# Recognition of a glycine cleavage system H protein by a nanobody

Exposed β-strands that mix acidic and nonpolar side chains pose a problem of compensation. A binder must cover the nonpolar patches while making up for the water it strips from neighbouring carboxylates and backbone groups. The target here, a bacterial glycine cleavage system H protein, presents such a surface. All structures and binding outcomes below are computed predictions, and none comes from an assay.

Target sequence: MIKKGLLYAKSHEWLNVDGKTATVGISDHAQDNLGDVVFIELPQVGQTIKKGESFGAVESVKAASDMYLPISGKILEVNSALENTPELLNSDPYGSWIVKLEILDEKELDSLLKDSEYKEED

Starting nanobody: QVQLQESGGGSVQAGGSLKLSCAASGRIDSKYSIGWFRQAPGQDREFVATISGNGRTDYADSVKGRFTISRDNAKNTGYLQMNSLKPEDTAVYYCAAARGSSRRLPQHYDYWGQGTQVTVSS

The two are predicted to dock like this:
């Protein structure tokens, strides 16, 4: 399932822009590929991370994989509910935002895929 | 390819401290995550802490605030500083390593040490 109104990275992170800030999560395709999620590594609030760099990691029963930031940002907030209940990424990937960030370079948004361009492919 | 050897175990009174070391015979660089696990008699191997190649850490709830994982890539060595030790911390402690992100599940670690005994007396 592809949620409308989001921007996507080819690595299957979604971005929801709200003014000067955005929220980031993983797509339904990403959680399906991972299988049952047992752990998430979250970044520190206040950390600045560049587009394409790892901002955390997700571990499932099958695999451990990094998550990559779709645009450069300063981490404003992390979703601490995922520390105790990481399986929310499986049951509600589009409701389970992982980080909220301050957008550092709005031009980077132009490189992301619209929902109509995003493919659930690897 | 990589051989791991723990050291620094021993006996200590409750409330005491120990520092474990994990020396690698092969190169452990920023592409490797290091983990510490422990096993008490009659129990399954339990996750303690993990550190990614770029220094991001995570801990089991039972040790948060008391244990600190660190690494020195120049010396090919990982460390586990254990403070405020309790009798329930008594176990054989194992160092583990894998390429890629930090992770909690032992099946995702490729290299294992032989273990070092930690005994905490009440």
């Amino acid at each position: 399932m592809i949620k409308k109104g989001l921007l996507y990275a080819k690595s299957h992170e979604w971005l929801n822009v709200d003014g000067k800030t955005a929220t980031v999560g993983i797509s339904d395709h990403a959680q399906d590929n991972l299988g049952d999620v047992v752990f998430i590594e979250l970044p520190q609030v206040g950390q600045t991370i560049k587009k394409g760099e790892s901002f955390g990691a997700v571990e499932s029963v099958k695999a451990a994989s990094d998550m990559y930031l779709p645009i450069s940002g300063k981490i404003l907030e992390v979703n601490s509910a995922l520390e105790n209940t990481p399986e929310l990424l499986n049951s509600d990937p589009y409701g389970s935002w992982i980080v909220k960030l301050e957008i550092l370079d709005e031009k980077e948004l132009d490189s992301l895929l619209k929902d109509s361009e995003y493919k659930e492919e690897d | 390819q990589v051989q791991l050897q723990e050291s620094g175990g021993g006996s200590v009174q409750a409330g005491g401290s120990l520092k474990l070391s994990c020396a690698a015979s092969g190169r452990i660089d920023s592409k490797y995550s290091i983990g510490w696990f422990r096993q008490a008699p009659g129990q399954d191997r339990e996750f303690v802490a993990t550190i990614s190649g770029n220094g991001r850490t995570d801990y089991a709830d039972s040790v948060k605030g008391r244990f600190t994982i660190s690494r020195d890539n120049a010396k090919n060595t990982g460390y586990l500083q254990m403070n405020s030790l309790k009798p329930e911390d008594t176990a054989v402690y194992y160092c583990a390593a894998a390429r890629g992100s930090s992770r909690r599940l032992p099946q995702h670690y490729d290299y294992w040490g032989q273990g070092t005994q930690v005994t905490v007396s009440s």

Residues are numbered sequentially along each chain, not by an antibody scheme. Each variant is built on the incumbent, the best design so far, and compared with it.

1. Arg99→Glu reverses a charge in the binder's CDR3. The starting design has no reliable pose, so the arginine has no assignable contacts. Predicted binding rises sharply, and the variant becomes the incumbent. Glu99 makes no persistent contact with the target, so the benefit is presumably indirect, perhaps through the conformation of the loop.

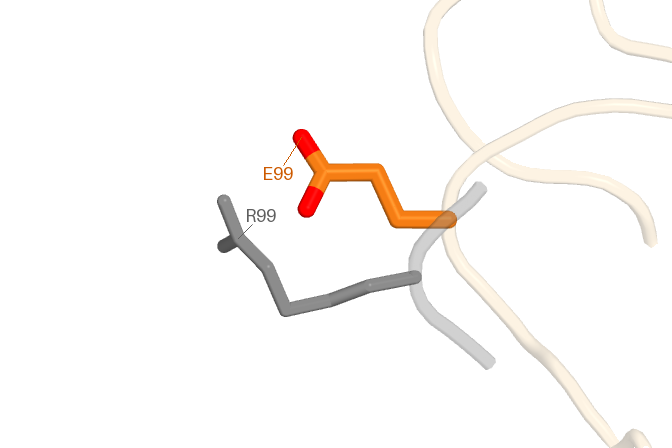
Arg99→Glu, with the old side chain in gray and the new in orange; target residues, blue in these close-ups, are too distant to appear. Throughout, dashed lines are the polar contacts of just the one model drawn; only those that persist from model to model count as bonds in the text.

2. Ser102→Leu replaces a CDR3 residue that hydrogen-bonds to target Glu41 through both backbone and side chain. The model leaves the interface about as strong as before, and the incumbent stays. Leucine rests against Glu41 without either bond, and binder Arg103 loses contact with target Glu59. Added packing may offset these losses.

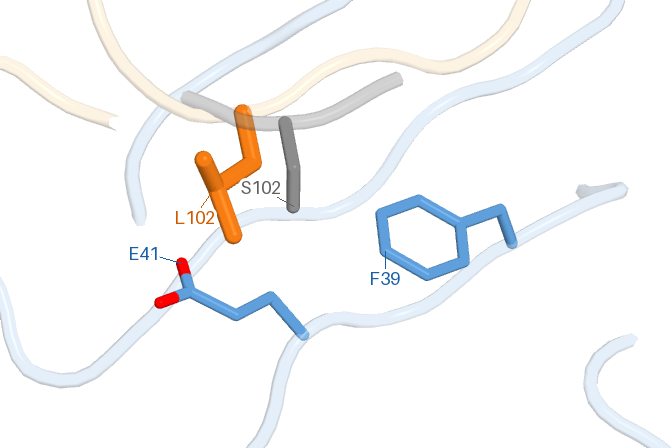
Ser102→Leu with target Phe39 and Glu41.

3. Ser102→Tyr puts an aromatic ring in place of the same partner of target Glu41. This is likely a major setback, and serine remains. No dependable pose emerges. Since leucine is tolerated, the lost serine hydroxyl is an insufficient explanation; the large, rigid ring may not fit.

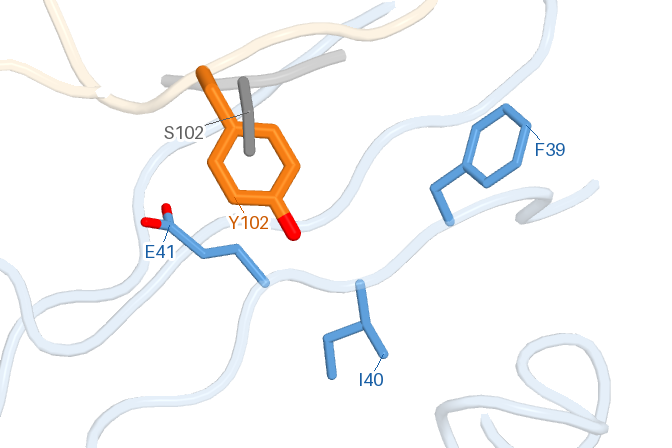
Ser102→Tyr with target Phe39, Ile40 and Glu41.

4. Ser101→Glu alters a CDR3 residue that only grazes target Glu41, Ala57, Ala64 and Asp66. With this replacement, binding is expected to fall steeply, and it is not adopted. The complex has no settled geometry. A longer, negatively charged side chain would plausibly be both crowded and repelled between two target carboxylates.

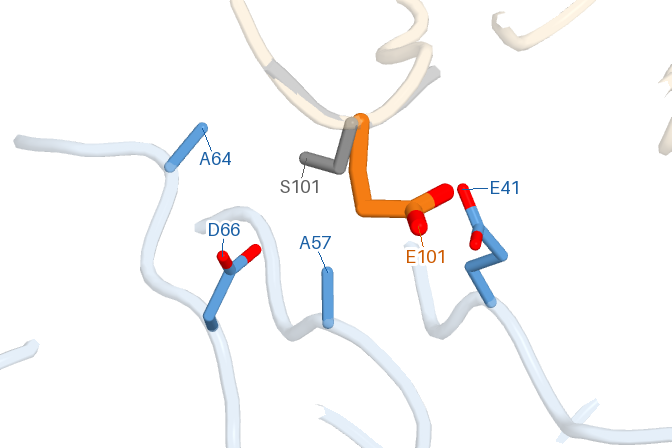
Ser101→Glu, laid onto the earlier design's pose, with target Glu41, Ala57, Ala64 and Asp66.

5. Arg56→Ser/Asp58→Ser removes two charges from CDR2. The arginine hydrogen-bonds to the backbone of target Leu42, and the aspartate lies against target Phe39. The incumbent is predicted to be far outperformed, and both replacements are carried forward. Ser56 now packs against target Glu41 and Ser58 keeps the Phe39 contact, although binder His108 loses a hydrogen bond to the backbone of target Ala63. Small neutral side chains may cost less to desolvate here, but the contribution of each cannot be separated.

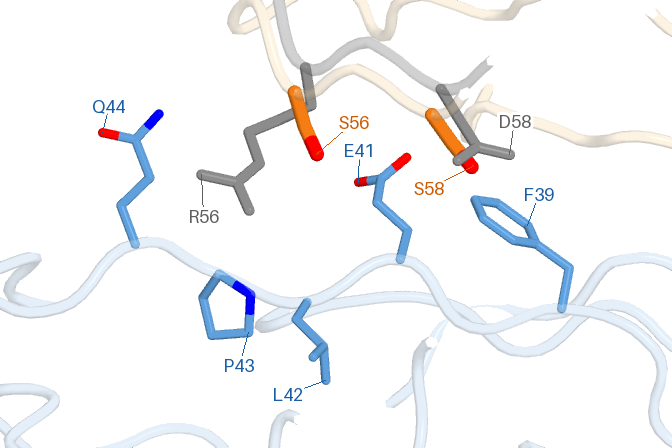
Arg56→Ser/Asp58→Ser with target Phe39, Glu41, Leu42, Pro43 and Gln44.

6. Ser52→Lys lengthens a CDR2 residue in slight contact with target Glu41. Modelled binding drops sharply, so Ser52 stays. The variant cannot be placed with confidence. A lysine near a glutamate suggests a salt bridge, but there may be too little room for so long a chain.

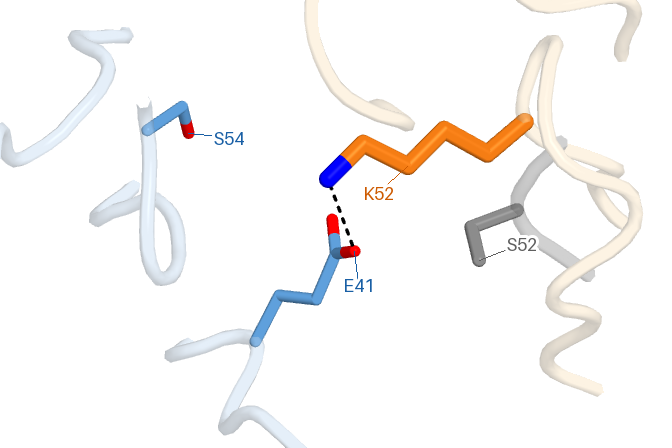
Ser52→Lys with target Glu41 and Ser54.

7. Arg104→His changes a CDR3 residue that packs against target Phe39 and forms a backbone hydrogen bond with target Glu59. According to the model, the interface keeps about the same strength, and the incumbent is retained. Histidine preserves both contacts. The position apparently needs a surface to lay against the phenyl ring more than it needs a full positive charge.

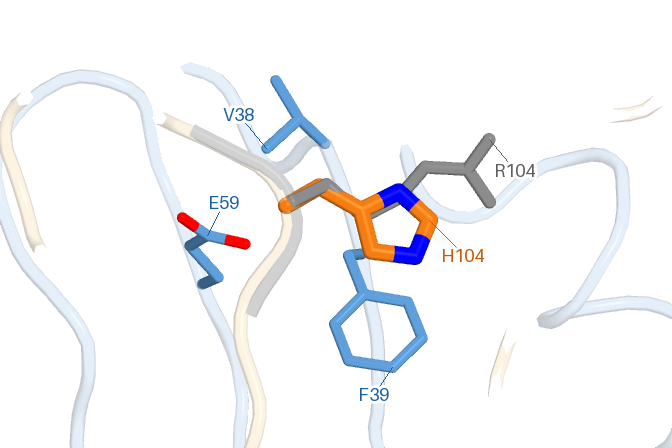
Arg104→His with target Val38, Phe39 and Glu59.

8. Ser102→Val introduces a branched side chain where serine hydrogen-bonds to target Glu41. The prediction is a large setback, and the replacement is discarded. Valine merely packs against Glu41. Binder Ser56 and Ser101 gain hydrogen bonds to that glutamate, and the Ser101 backbone gains one to target Asp66. However, binder Ser58, Arg103 and Leu105 lose their packing against target Phe39, Glu59 and Val38, respectively. Branching at the β-carbon, which leucine lacks, may shift the loop at a cost the new bonds do not repay.

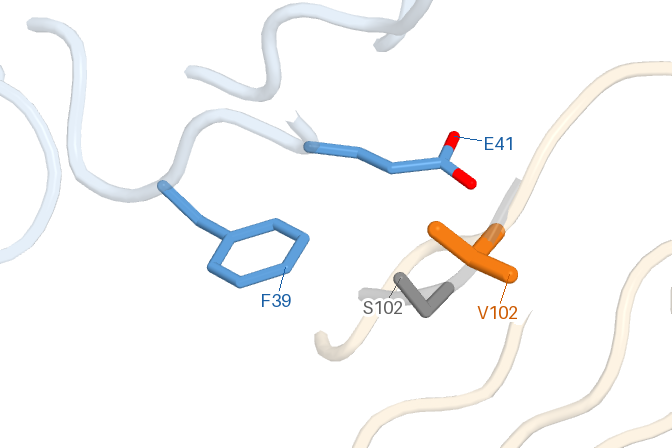
Ser102→Val with target Phe39 and Glu41.

9. Arg103→Ser shortens a CDR3 side chain that lies against target Glu59. Binding is computed to go down substantially, and arginine is kept. No reliable pose remains. Serine probably gives up both the reach of arginine and its electrostatic attraction to the acidic surface.

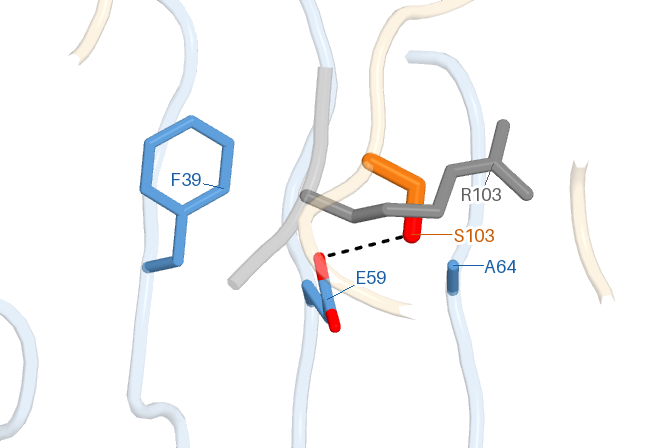
Arg103→Ser with target Phe39, Glu59 and Ala64.

10. Arg103→Asn offers an amide in place of the same contact with target Glu59. The incumbent is predicted to remain much the better binder. The pose is again uncertain. Taken with the serine result, this suggests that polarity alone is not enough, and that length, positive charge or both matter.

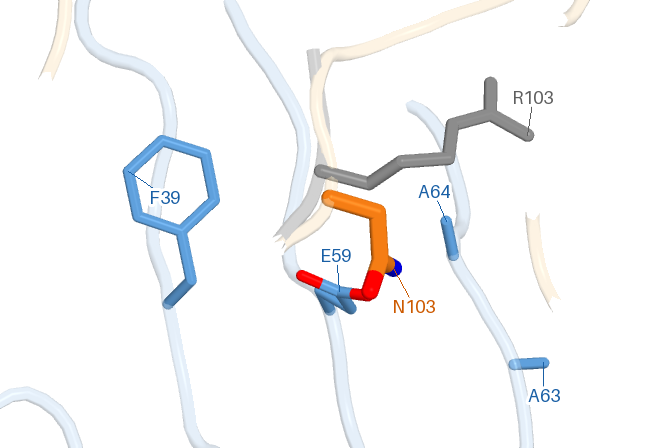
Arg103→Asn, laid onto the earlier design's pose, with target Phe39, Glu59, Ala63 and Ala64.

11. Leu105→Arg/His108→Phe changes two CDR3 residues. The leucine packs against target Val38 and Glu59 and bonds to Glu59 through its backbone; the histidine hydrogen-bonds to Glu59 and touches both it and target Ala63. Predicted binding falls a long way, and neither replacement is kept. No well-defined complex results. Arginine brings charge to a partly nonpolar contact, and phenylalanine cannot make the imidazole's hydrogen bond; either or both could be responsible.

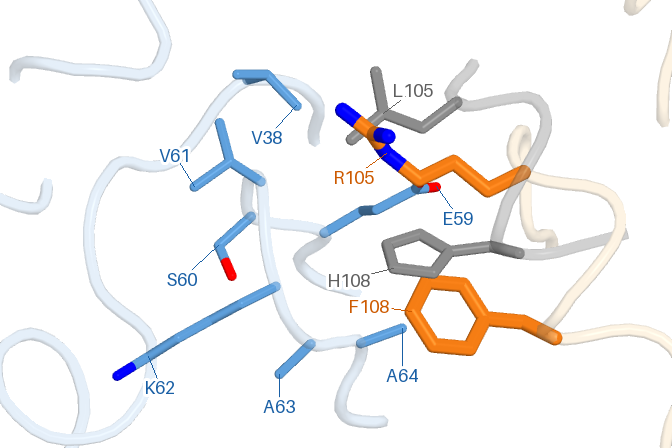
Leu105→Arg/His108→Phe with target Val38 and Glu59 through Ala64.

12. Leu105→His changes only the leucine that covers target Val38 and Glu59. The model indicates a greatly weakened interface, and leucine is retained. The variant finds no convincing pose. A flat, polar ring seems a poor substitute for an aliphatic group here, which suggests that losing leucine also harms the preceding variant.

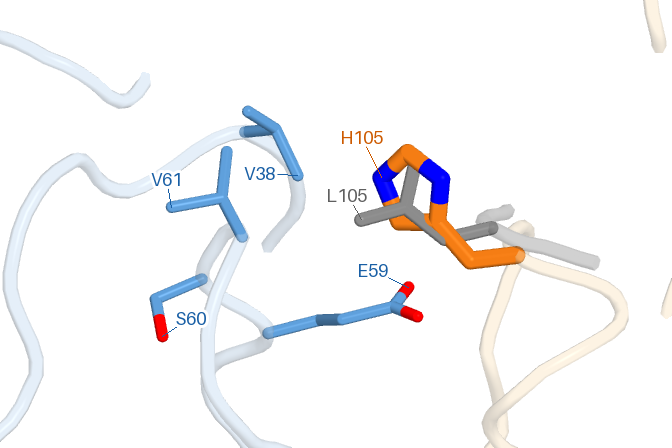
Leu105→His with target Val38, Glu59, Ser60 and Val61.

13. Ser101→Gly removes the side chain that brushes target Glu41, Ala57, Ala64 and Asp66. This is likely an improvement, and the variant becomes the incumbent. The glycine backbone hydrogen-bonds to target Asp66. Binder Arg103 gains packing against target Ala64, while binder Gln107 and His108 gain hydrogen bonds to the backbone of target Val61 and Ala63, respectively. Glycine's small size and conformational freedom may let the loop sit closer, consistent with the result for glutamate.

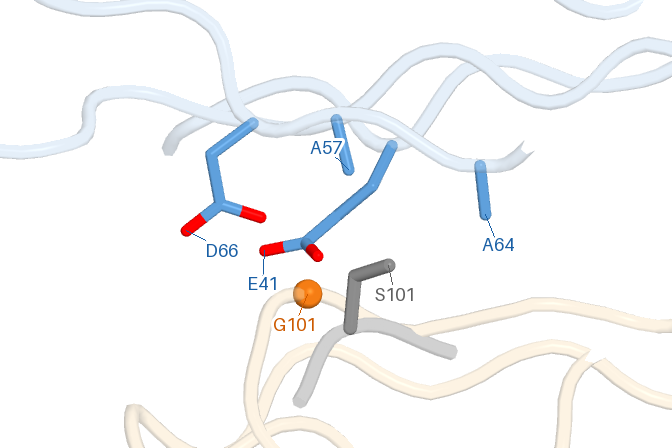
Ser101→Gly with target Glu41, Ala57, Ala64 and Asp66.

14. Asn54→Gly/Arg104→Asp alters a CDR2 residue with no lasting target contact, together with the CDR3 residue that meets target Phe39 and Glu59. With both applied, binding is expected to decline severely, and the incumbent stands. The model yields no trustworthy pose. Aspartate would cover Phe39 less well than arginine or histidine and could repel Glu59, although an effect of the glycine on CDR2 cannot be excluded.

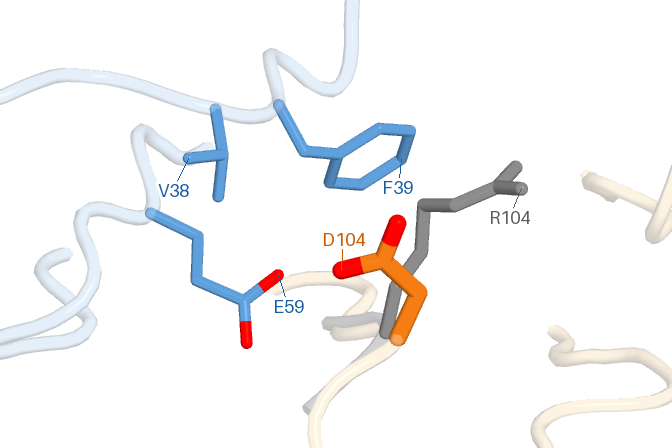
Arg104→Asp, laid onto the earlier design's pose, with target Val38, Phe39 and Glu59.

15. Gln107→Ile/His108→Ile makes two polar CDR3 residues aliphatic. Both hydrogen-bond to the backbone of target Val61. The histidine also bonds to target Glu59 and the Ala63 backbone, and packs against Glu59, Lys62, Ala63 and Ala64. The incumbent is predicted to bind far better, and both replacements are set aside. The variant has no secure pose. Isoleucine side chains cannot hydrogen-bond and would probably leave polar target groups unsatisfied, though the two positions are not examined separately.

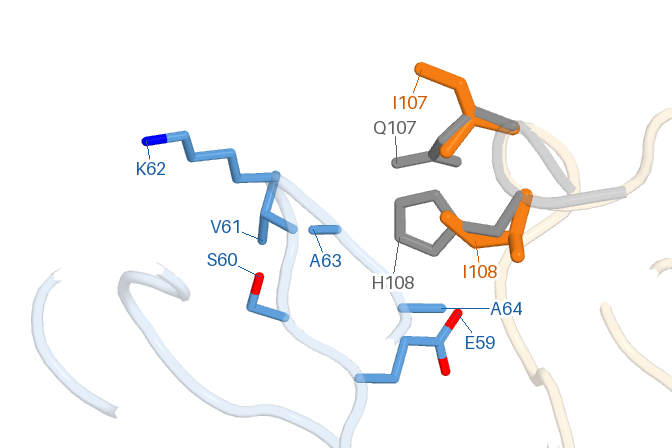
Gln107→Ile/His108→Ile, laid onto the earlier design's pose, with target Glu59 through Ala64.

The best design overall is variant 13, which carries Arg56→Ser/Asp58→Ser/Arg99→Glu/Ser101→Gly. It has a confidently modelled interface and is predicted to bind far better than the starting nanobody.

Final nanobody: QVQLQESGGGSVQAGGSLKLSCAASGRIDSKYSIGWFRQAPGQDREFVATISGNGSTSYADSVKGRFTISRDNAKNTGYLQMNSLKPEDTAVYYCAAAEGGSRRLPQHYDYWGQGTQVTVSS

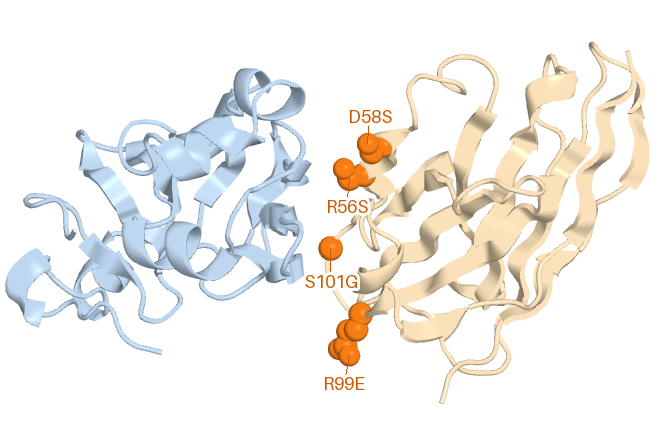
The final complex, with the target in pale blue, the binder in pale orange and side chains that differ from the start as orange spheres.

The predictions favor a binder whose CDR3 carries most of the interface, supported by small, neutral CDR2 residues. Around target Glu41 and Asp66 they favor compact side chains: glycine at binder position 101, hydrogen-bonding serines at 52 and 102, and serine at 56. Leucine is tolerated at 102. Target Phe39 is covered by binder Ser58 and by arginine, or equally histidine, at 104.

Target Glu59 is the centre of the other group of contacts. It is best served by a long, basic residue at binder position 103, an aliphatic leucine at 105, backbone hydrogen bonds from 104 and 105, and histidine at 108. Binder Gln107 and His108 also supply polar partners for the target backbone around Val61. Away from direct contact, glutamate is preferred to arginine at binder position 99.

The binder replacements to avoid are lysine at 52, glutamate at 101, tyrosine or valine at 102, short neutral residues at 103 and histidine at 105. Aspartate at 104, arginine at 105 and nonpolar residues at 107 and 108 are also disfavored, though that evidence comes only from paired replacements.